A nanobody against a DUF3052 domain-containing protein

The only histidine in this target, a DUF3052 domain-containing protein from a freshwater metagenome, sits in a loop rich in charged residues. That loop, a neighbouring helix and adjacent strands formed the site for a 112-residue nanobody.

Target sequence: MRMGFAAGELILEVGYGPDCDDVLRSEISKITGTQLIDGQTTEVVDAVILWWREGDGDLVDELMDALTYLTETGPIWVLTPKLGRDGHVDSSEIQDAAPIAGLSQTSTLALAKDWVGTRLVARKAGKR

Starting nanobody: EVQLVESGGGLVQAGGSLRLSCVASGIIVREHSLAWYRQPPGNERDWVATIIDEETYYADSVKGRFTVSRDNAKNTLYLQMNSLEPEDTATYYCWDDDGEIWGQGTLVTVSS

Predicted structure:
């Protein structure tokens, strides 16, 4: 899988709704062998999947909330509607929000028919 | 059967410009999500830029200096690199995200 998930990984899913791609979700669960965790958890997760649309709120705040559940090196995949779809998020919004939340973009892929996936990881610690 | 062939690499002075080409066969570039990656000497392959449905995405280190584009008539993906820095020295690879296929790479060396 292009997202790099492995068997046994725990994945927190945020922002799931009727517009999401259930085929992608099923493929992820098949690879990991685990159900996507919805809602709040006390467990540390290996990755977060965040379904995000224009109008969903403050992306920086949501990224920072996601980081509280995540292993130090785990990714956040921000899934946004493609250009021309309802709720499309301009690429600059993710690019601007990521550094503010202490994250770097490591790739952007067309993960599903209507969805772009942007992989974010914690920026290399280099400083005080 | 699907092939991506990069060209346009070479030696360039810092501050200079270079345009890389990736000619595709076996796919139609307009219909695919395509990207550029680069591998600096002795390092891992890093994402540079992606084009999906005419929307472009850039790594922070190249934003404002690099532009990804395509020419559908020539079935070619381009990377225009401006204001080159020695840190841009790498082998540049074209990537077809839908086909999960790499090109062979073209070397860019930026001298100070």
């Amino acid at each position: 899988m292009r997202m790099g998930f492995a068997a046994g990984e725990l994945i927190l899913e945020v922002g799931y709704g009727p517009d999401c791609d259930d085929v992608l979700r099923s493929e992820i669960s098949k690879i990991t062998g685990t159900q996507l965790i919805d809602g709040q958890t006390t467990e540390v997760v290996d990755a977060v999947i965040l379904w995000w649309r224009e109008g969903d709120g403050d992306l920086v705040d949501e990224l920072m909330d996601a980081l509280t559940y995540l292993t130090e090196t785990g990714p956040i995949w921000v899934l946004t509607p493609k250009l021309g779809r309802d709720g499309h998020v301009d690429s600059s919004e993710i690019q601007d929000a990521a550094p503010i939340a202490g994250l770097s973009q490591t790739s952007t892929l067309a993960l599903a028919k209507d969805w772009v996936g942007t992989r974010l990881v914690a920026r290399k610690a280099g400083k005080r | 059967e699907v092939q991506l062939v990069e060209s346009g690499g070479g030696l360039v002075q810092a501050g200079g410009s270079l345009r890389l080409s990736c000619v595709a066969s076996g796919i139609i570039v307009r219909e695919h999500s395509l990207a550029w990656y680069r591998q600096p000497p002795g390092n891992e392959r890093d994402w540079v830029a992606t084009i999906i449905d005419e929307e472009t995405y850039y790594a922070d280190s190249v934003k404002g200096r690099f532009t990804v584009s395509r020419d559908n008539a020539k079935n070619t993906l381009y990377l225009q690199m401006n204001s080159l820095e020695p840190e841009d020295t790498a082998t540049y690879y074209c990537w077809d995200d839908d086909g999960e296929i790499w090109g062979q790479g073209t070397l860019v060396t930026v001298s100070s």

All structures and outcomes here were computed rather than measured. Residues are numbered sequentially along each chain, not by an antibody scheme. Each candidate was made from, and compared with, the best design up to that point, called the reference.

The first candidate carried Y57L in CDR2, where Tyr57 lay against the target's Ser91, Thr108 and Val116. Predicted recognition of the target was much poorer. No reliable pose emerged. Leucine's branched shape may have fitted badly between helix and strands, but there were no contacts to confirm this.

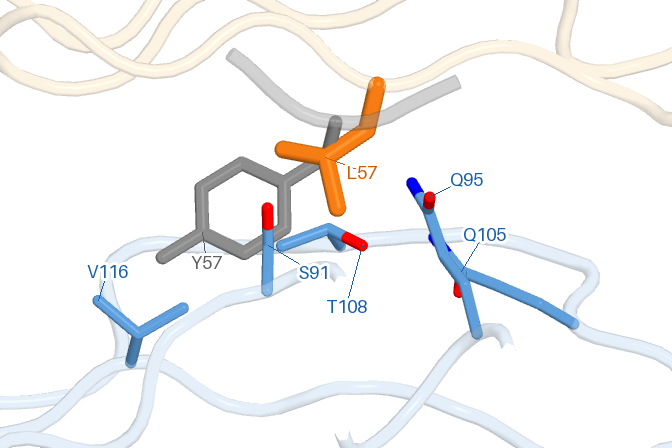
Y57L near the target's Ser91, Thr108 and Val116, with the old side chain gray, the new one orange and target residues blue. Here and below, any dashes link polar atoms that lie close in one sampled model; the text goes by what most predictions agree on, which may be fewer bonds.

D53E lengthened a CDR2 aspartate that formed a salt bridge with the target's Arg85. Under this substitution, modelled binding was better, and the candidate became the reference. Glu53 made the same bridge, so the extra methylene perhaps let the charges meet with less strain.

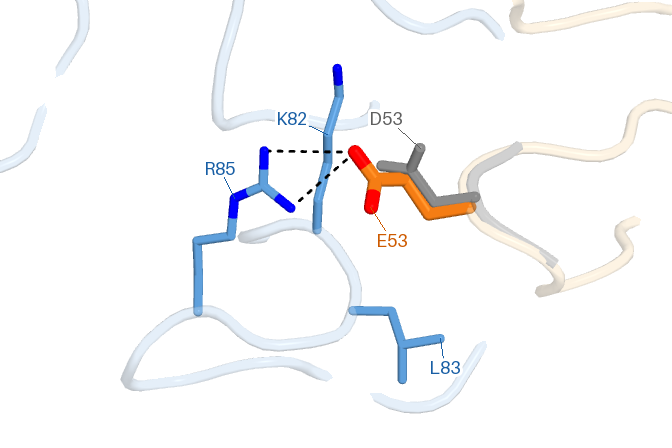
D53E with the target's Lys82, Leu83 and Arg85.

S33Y put a ring on CDR1, where Ser33 only grazed the target's Ala110. The variant was expected to bind about as avidly as the reference, and was not kept. Tyr33 rested on Ala110 and hydrogen-bonded to the target's Lys82, but CDR3 gave up contacts with the target's Arg2, Leu109 and Ala110. Gains and losses may have cancelled.

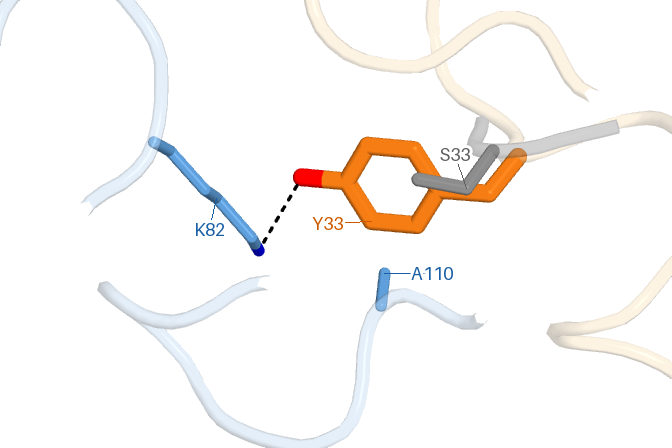
S33Y with the target's Lys82 and Ala110.

Y57V placed a small, branched side chain where the tyrosine met the target's Ser91, Thr108 and Val116. Computed affinity turned out essentially unchanged, and tyrosine stayed. Val57 still touched Ser91 and Thr108 but not Val116, and the binder's Lys63 left the target's Gln95. The ring was apparently dispensable, so leucine's result more likely reflected shape than lost bulk.

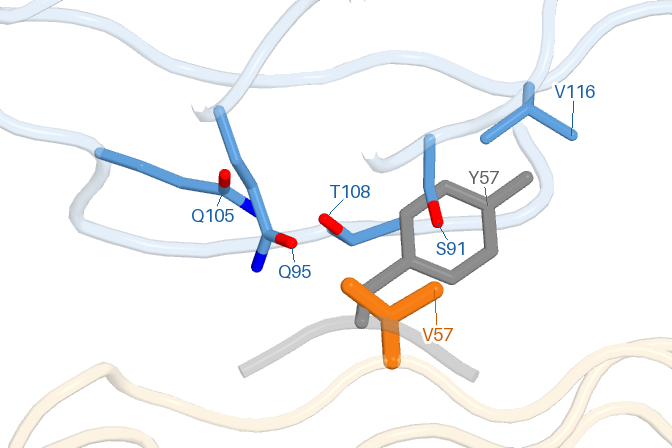
Y57V with the target's Ser91, Thr108 and Val116.

I52D and D97K came together. Ile52 in CDR2 packed against the target's Lys82, Leu109, Ala110 and Val116. Asp97 in CDR3 paired with the target's Arg2 through a salt bridge and a backbone hydrogen bond, touched Leu109 and hydrogen-bonded to the Ala110 backbone. The variant lost a great deal of predicted affinity and had no dependable pose. A carboxylate on a largely nonpolar patch and a lysine facing an arginine were both plausible causes, and could not be separated.

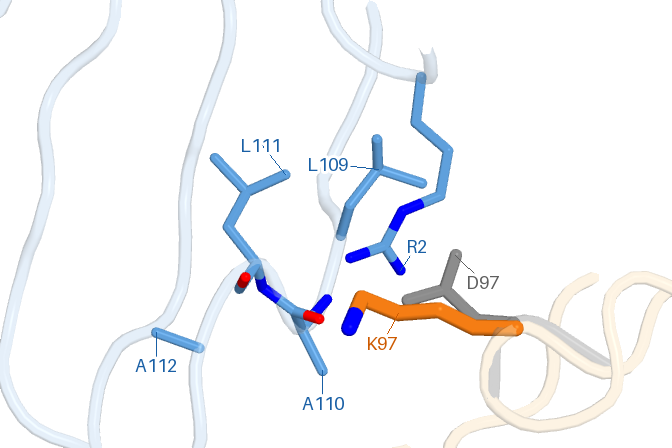
D97K, laid onto the earlier design's pose, with the target's Arg2, Leu109 and Ala110.

R30E reversed the charge of a CDR1 residue that had no lasting contact with the target. Predicted binding was practically unaffected, and the reference stood. Glu30 also made no stable contact, so the position was probably too remote for its charge to matter.

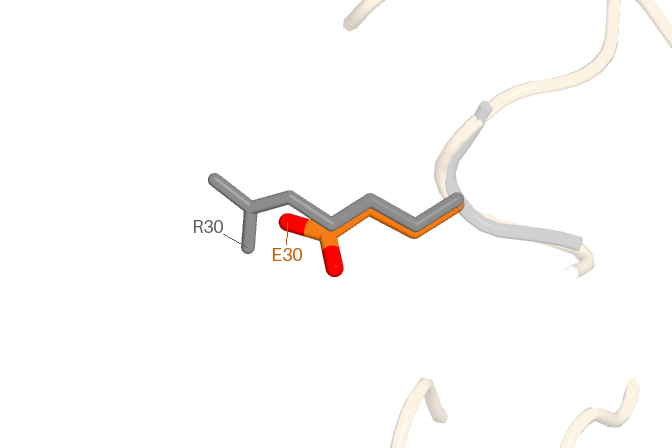
R30E, with no target residue close enough to draw.

G99D added an acidic side chain in CDR3, where Gly99 did not consistently touch the target. Modelled recognition was intact but no better, so glycine stayed. Asp99 found no regular partner, and the loop seemed simply to accommodate it.

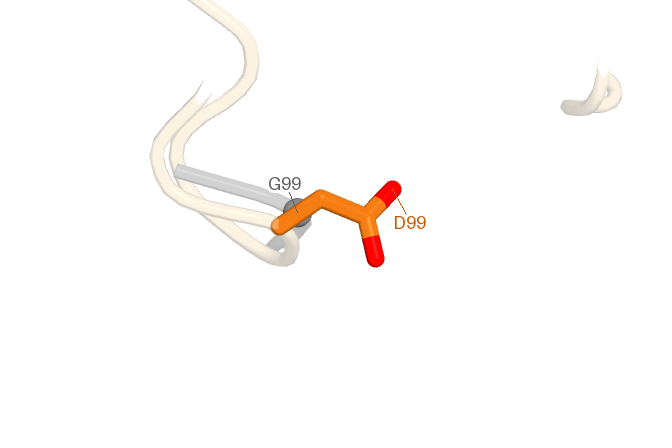
G99D, with no target residue near enough to show.

Y58K replaced a CDR2 tyrosine that just brushed the target's Gln95 and Gln105. Binding was computed to be better, making this the new reference. Lys58 hydrogen-bonded to both glutamines through its own backbone. Since those bonds did not involve the lysine's amino group, exchanging the ring for a flexible chain may have let the main chain settle closer.

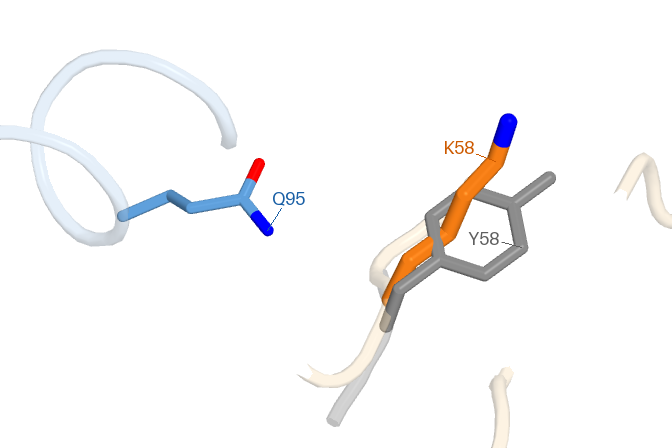
Y58K with the target's Gln95.

E55W changed a CDR2 glutamate that hydrogen-bonded to the target's His88 and the backbone of Ser91, and also packed on Ser91, while lying near the like-charged Asp90. This binder was expected to bind far less avidly than the reference. It could not be placed on the target with confidence. Tryptophan removed the charge conflict, but presumably could neither fit the loop nor replace the carboxylate as a hydrogen-bond acceptor.

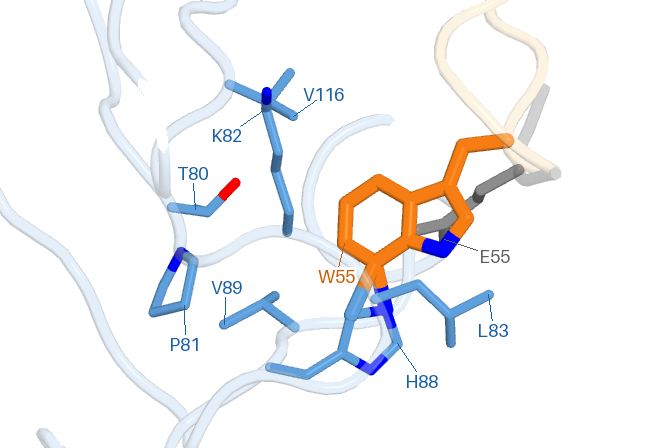
E55W with the target's Lys82, Leu83, His88 and Val89.

The next candidate combined I52V and D97N. Ile52 sat on the target's Lys82, Ala110 and Val116, while Asp97 formed a salt bridge with its Arg2, touched Leu109 and bonded to the Ala110 backbone. Predicted affinity came out higher, and both substitutions entered the reference. Val52 retained all three contacts. Asn97 gave up Arg2 and Leu109 but kept the hydrogen bond and packed on Ala110, and the binder's Asp60 gained a hydrogen bond to the target's Gln95. Neither substitution could be credited alone, though the salt bridge at 97 was evidently not essential.

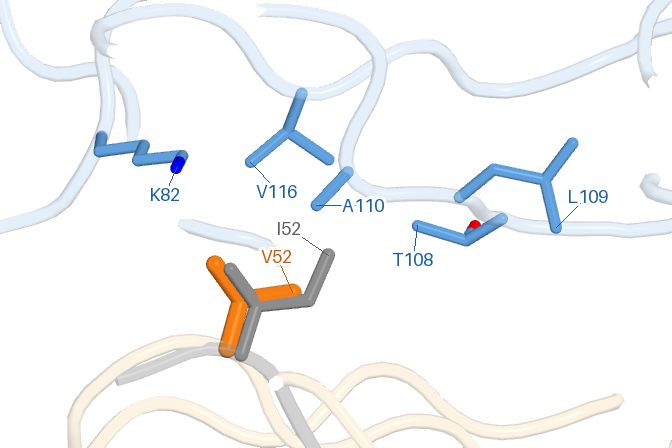
I52V with the target's Lys82, Ala110 and Val116.

N97L put a nonpolar residue of similar size in place of the asparagine that packed on the target's Ala110 and bonded to its backbone. The variant suffered a large loss of modelled affinity. Leu97 touched only the target's Leu109, and the binder's Asp60 lost its bond to the target's Gln95. Leucine's side chain cannot hydrogen-bond, which suggested that this stretch of target backbone needed a polar partner.

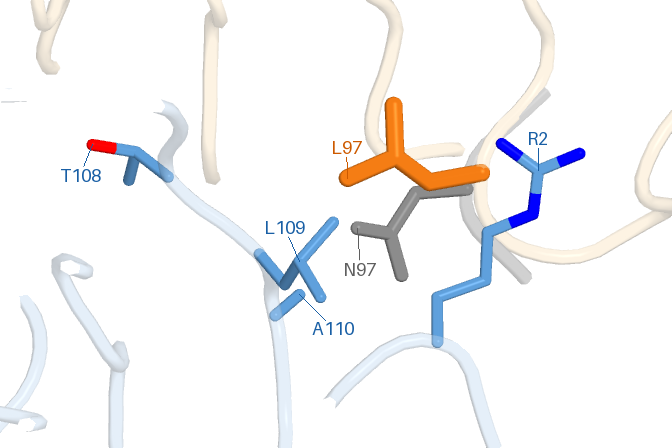
N97L with the target's Arg2, Leu109 and Ala110.

Y57F removed the hydroxyl from the ring lying on the target's Ser91, Thr108 and Val116. Predicted binding was little affected, and tyrosine was retained. Phe57 kept all three contacts, so the hydroxyl appeared to add little. Elsewhere, the binder's Trp95 reached the target's Arg2, while its Glu55 stopped packing on Ser91 and its Thr56 lost a backbone bond to that serine.

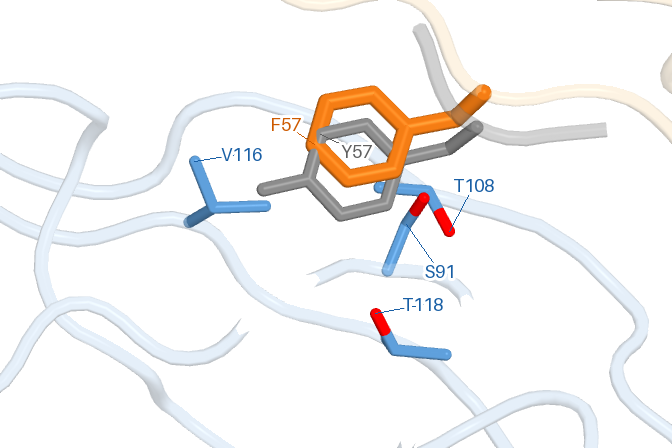
Y57F with the target's Ser91, Thr108, Val116 and Thr118.

E55M and K58H were tried as a pair. Glu55 bonded to the target's His88 and Ser91 backbone and packed on Leu83 and Ser91, while the backbone of Lys58 bonded to the target's Gln95 and Gln105. Computed recognition was far poorer. Met55 held on to Leu83 alone, and His58 scarcely reached Gln95. The binder's Val52, Thr56 and Asp60 also lost contacts with the target's Val116, Ser91 and Gln95, respectively. Two polar anchors seemed to have gone at once, and their shares of the loss were unknown.

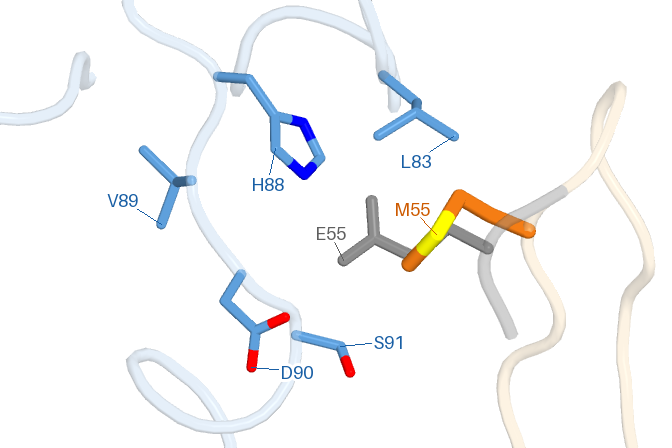
E55M with the target's Leu83, His88, Asp90 and Ser91.

E53P put proline in place of the glutamate paired with the target's Arg85. Modelled binding was much worse, and no trustworthy pose was found. Proline removes the charge and restricts the backbone, so it may have both broken the salt bridge and distorted the CDR2 turn.

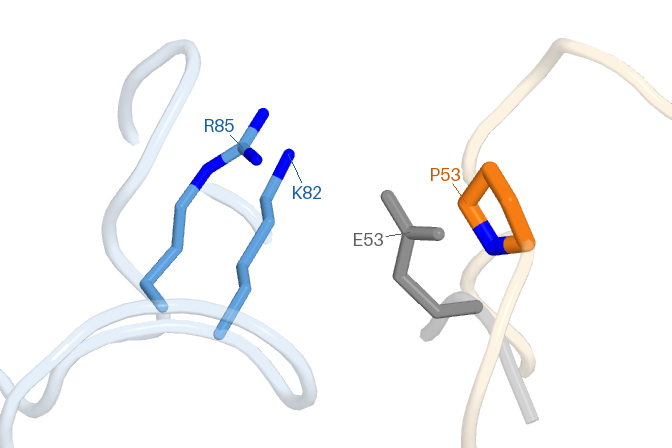
E53P with the target's Lys82 and Arg85.

T56W in CDR2 was combined with D98A in CDR3. Thr56 bonded through its backbone to the target's Ser91, and Asp98 made only glancing contact with the target's Ala110. The variant was expected to bind less avidly than the reference. Trp56 kept the backbone bond without adding contacts, and Ala98 had no steady partner. The binder's Asp60 lost the target's Gln95, and its Asn97 stopped packing on Ala110. These indirect changes did not reveal which substitution was responsible.

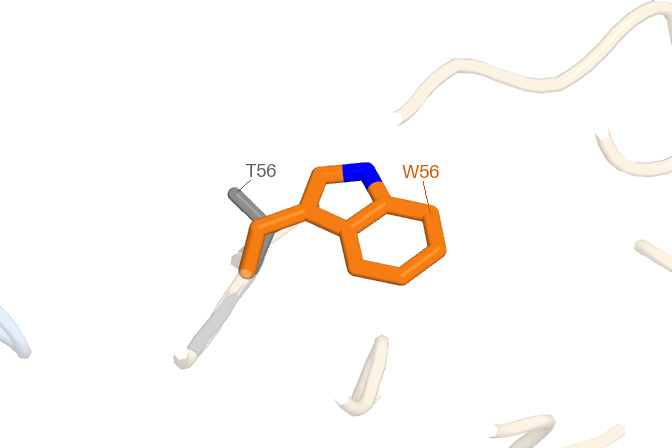
T56W, with no target residue close enough to draw.

N97Y offered a larger hydrogen-bonding side chain where asparagine held the target's Ala110. Predicted affinity turned out far lower. Tyr97 packed on the target's Leu109 and Ala110, but its hydrogen bond went to the backbone of Thr108 instead. The binder's Asp60 lost the target's Gln95, and its Glu100 no longer packed on Arg2. Polarity alone was apparently insufficient, and a short side chain able to bond to Ala110 seemed to suit the position.

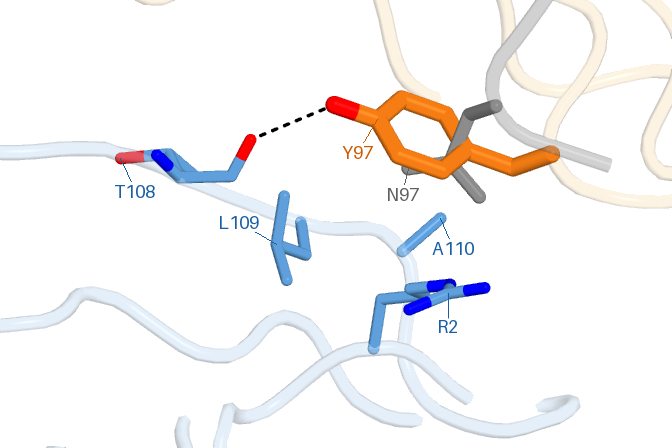
N97Y with the target's Arg2, Thr108, Leu109 and Ala110.

E55D and Y57L altered two CDR2 residues together. Glu55 contacted the target's Leu83, His88 and Ser91, and Tyr57 covered its Ser91, Thr108 and Val116. The variant lost much of its computed affinity. Asp55 retained only Leu83, and Leu57 only Thr108. The binder's Thr56 and Asp60 lost their bonds to the target's Ser91 and Gln95. New contacts of the binder's Glu53 and Asn97 with the target's Lys82 and Leu109 did not compensate, nor did its Lys63 exchanging packing on Gln95 for a hydrogen bond. Aspartate may have been too short to reach His88, but Y57L had already been damaging alone, so the cost of E55D remained uncertain.

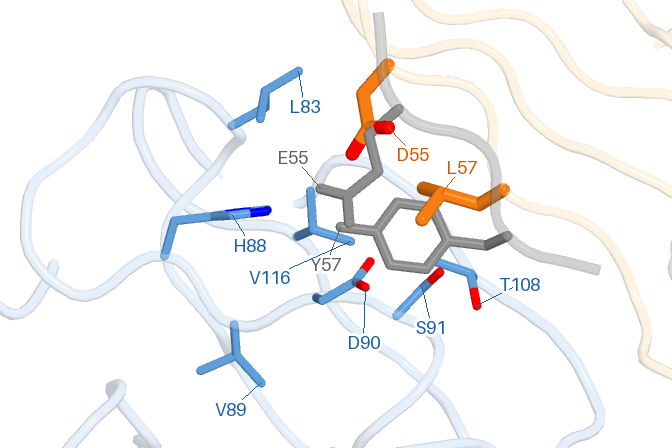
E55D and Y57L with the target's Leu83, His88, Ser91, Thr108 and Val116.

The best design overall carried I52V, D53E, Y58K and D97N. It was predicted to bind far better than the starting nanobody, with a confidently modelled interface.

Final nanobody: EVQLVESGGGLVQAGGSLRLSCVASGIIVREHSLAWYRQPPGNERDWVATIVEEETYKADSVKGRFTVSRDNAKNTLYLQMNSLEPEDTATYYCWDNDGEIWGQGTLVTVSS

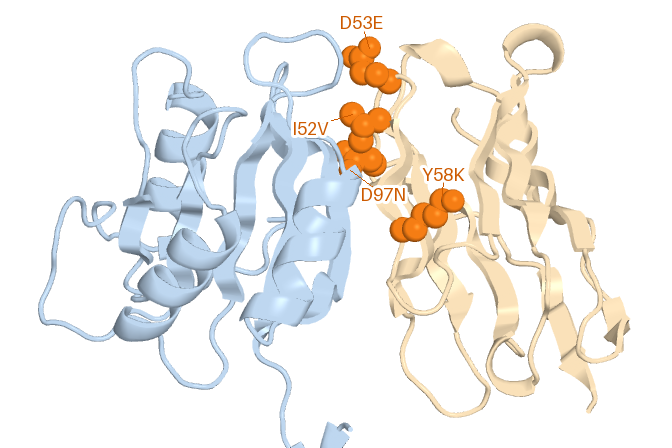
The whole final complex, with the target pale blue, the binder pale orange and side chains that differ from the start as orange spheres.

The predictions favored an interface carried mainly by CDR2. Toward the target's charged loop, they favored glutamate at binder position 53 for Arg85, and glutamate at 55 for His88 and the Ser91 backbone, despite the nearby Asp90. Toward the strands, they favored a branched nonpolar residue at 52 and tyrosine, phenylalanine or valine at 57. Lysine at 58 went with backbone bonds to the target's Gln95 and Gln105. In CDR3, a short polar residue at 97 suited the target's Ala110 backbone, with asparagine in the best design.

Positions that were never varied completed the modelled interface. The binder's Trp47 and Thr50 lay along the strand bearing the target's Thr108, its Asp60 and Lys63 met the helix at Gln95 and Asp96, its Trp95 touched Leu109, and its Glu100 paired with Arg2. The substitutions tried at 30, 33 and 99 made little difference.

The predictions argued against proline at 53, tryptophan at 55, leucine at 57, and leucine or tyrosine at 97. They also disfavored the pairs I52D with D97K, E55M with K58H, and T56W with D98A, without identifying which member to avoid.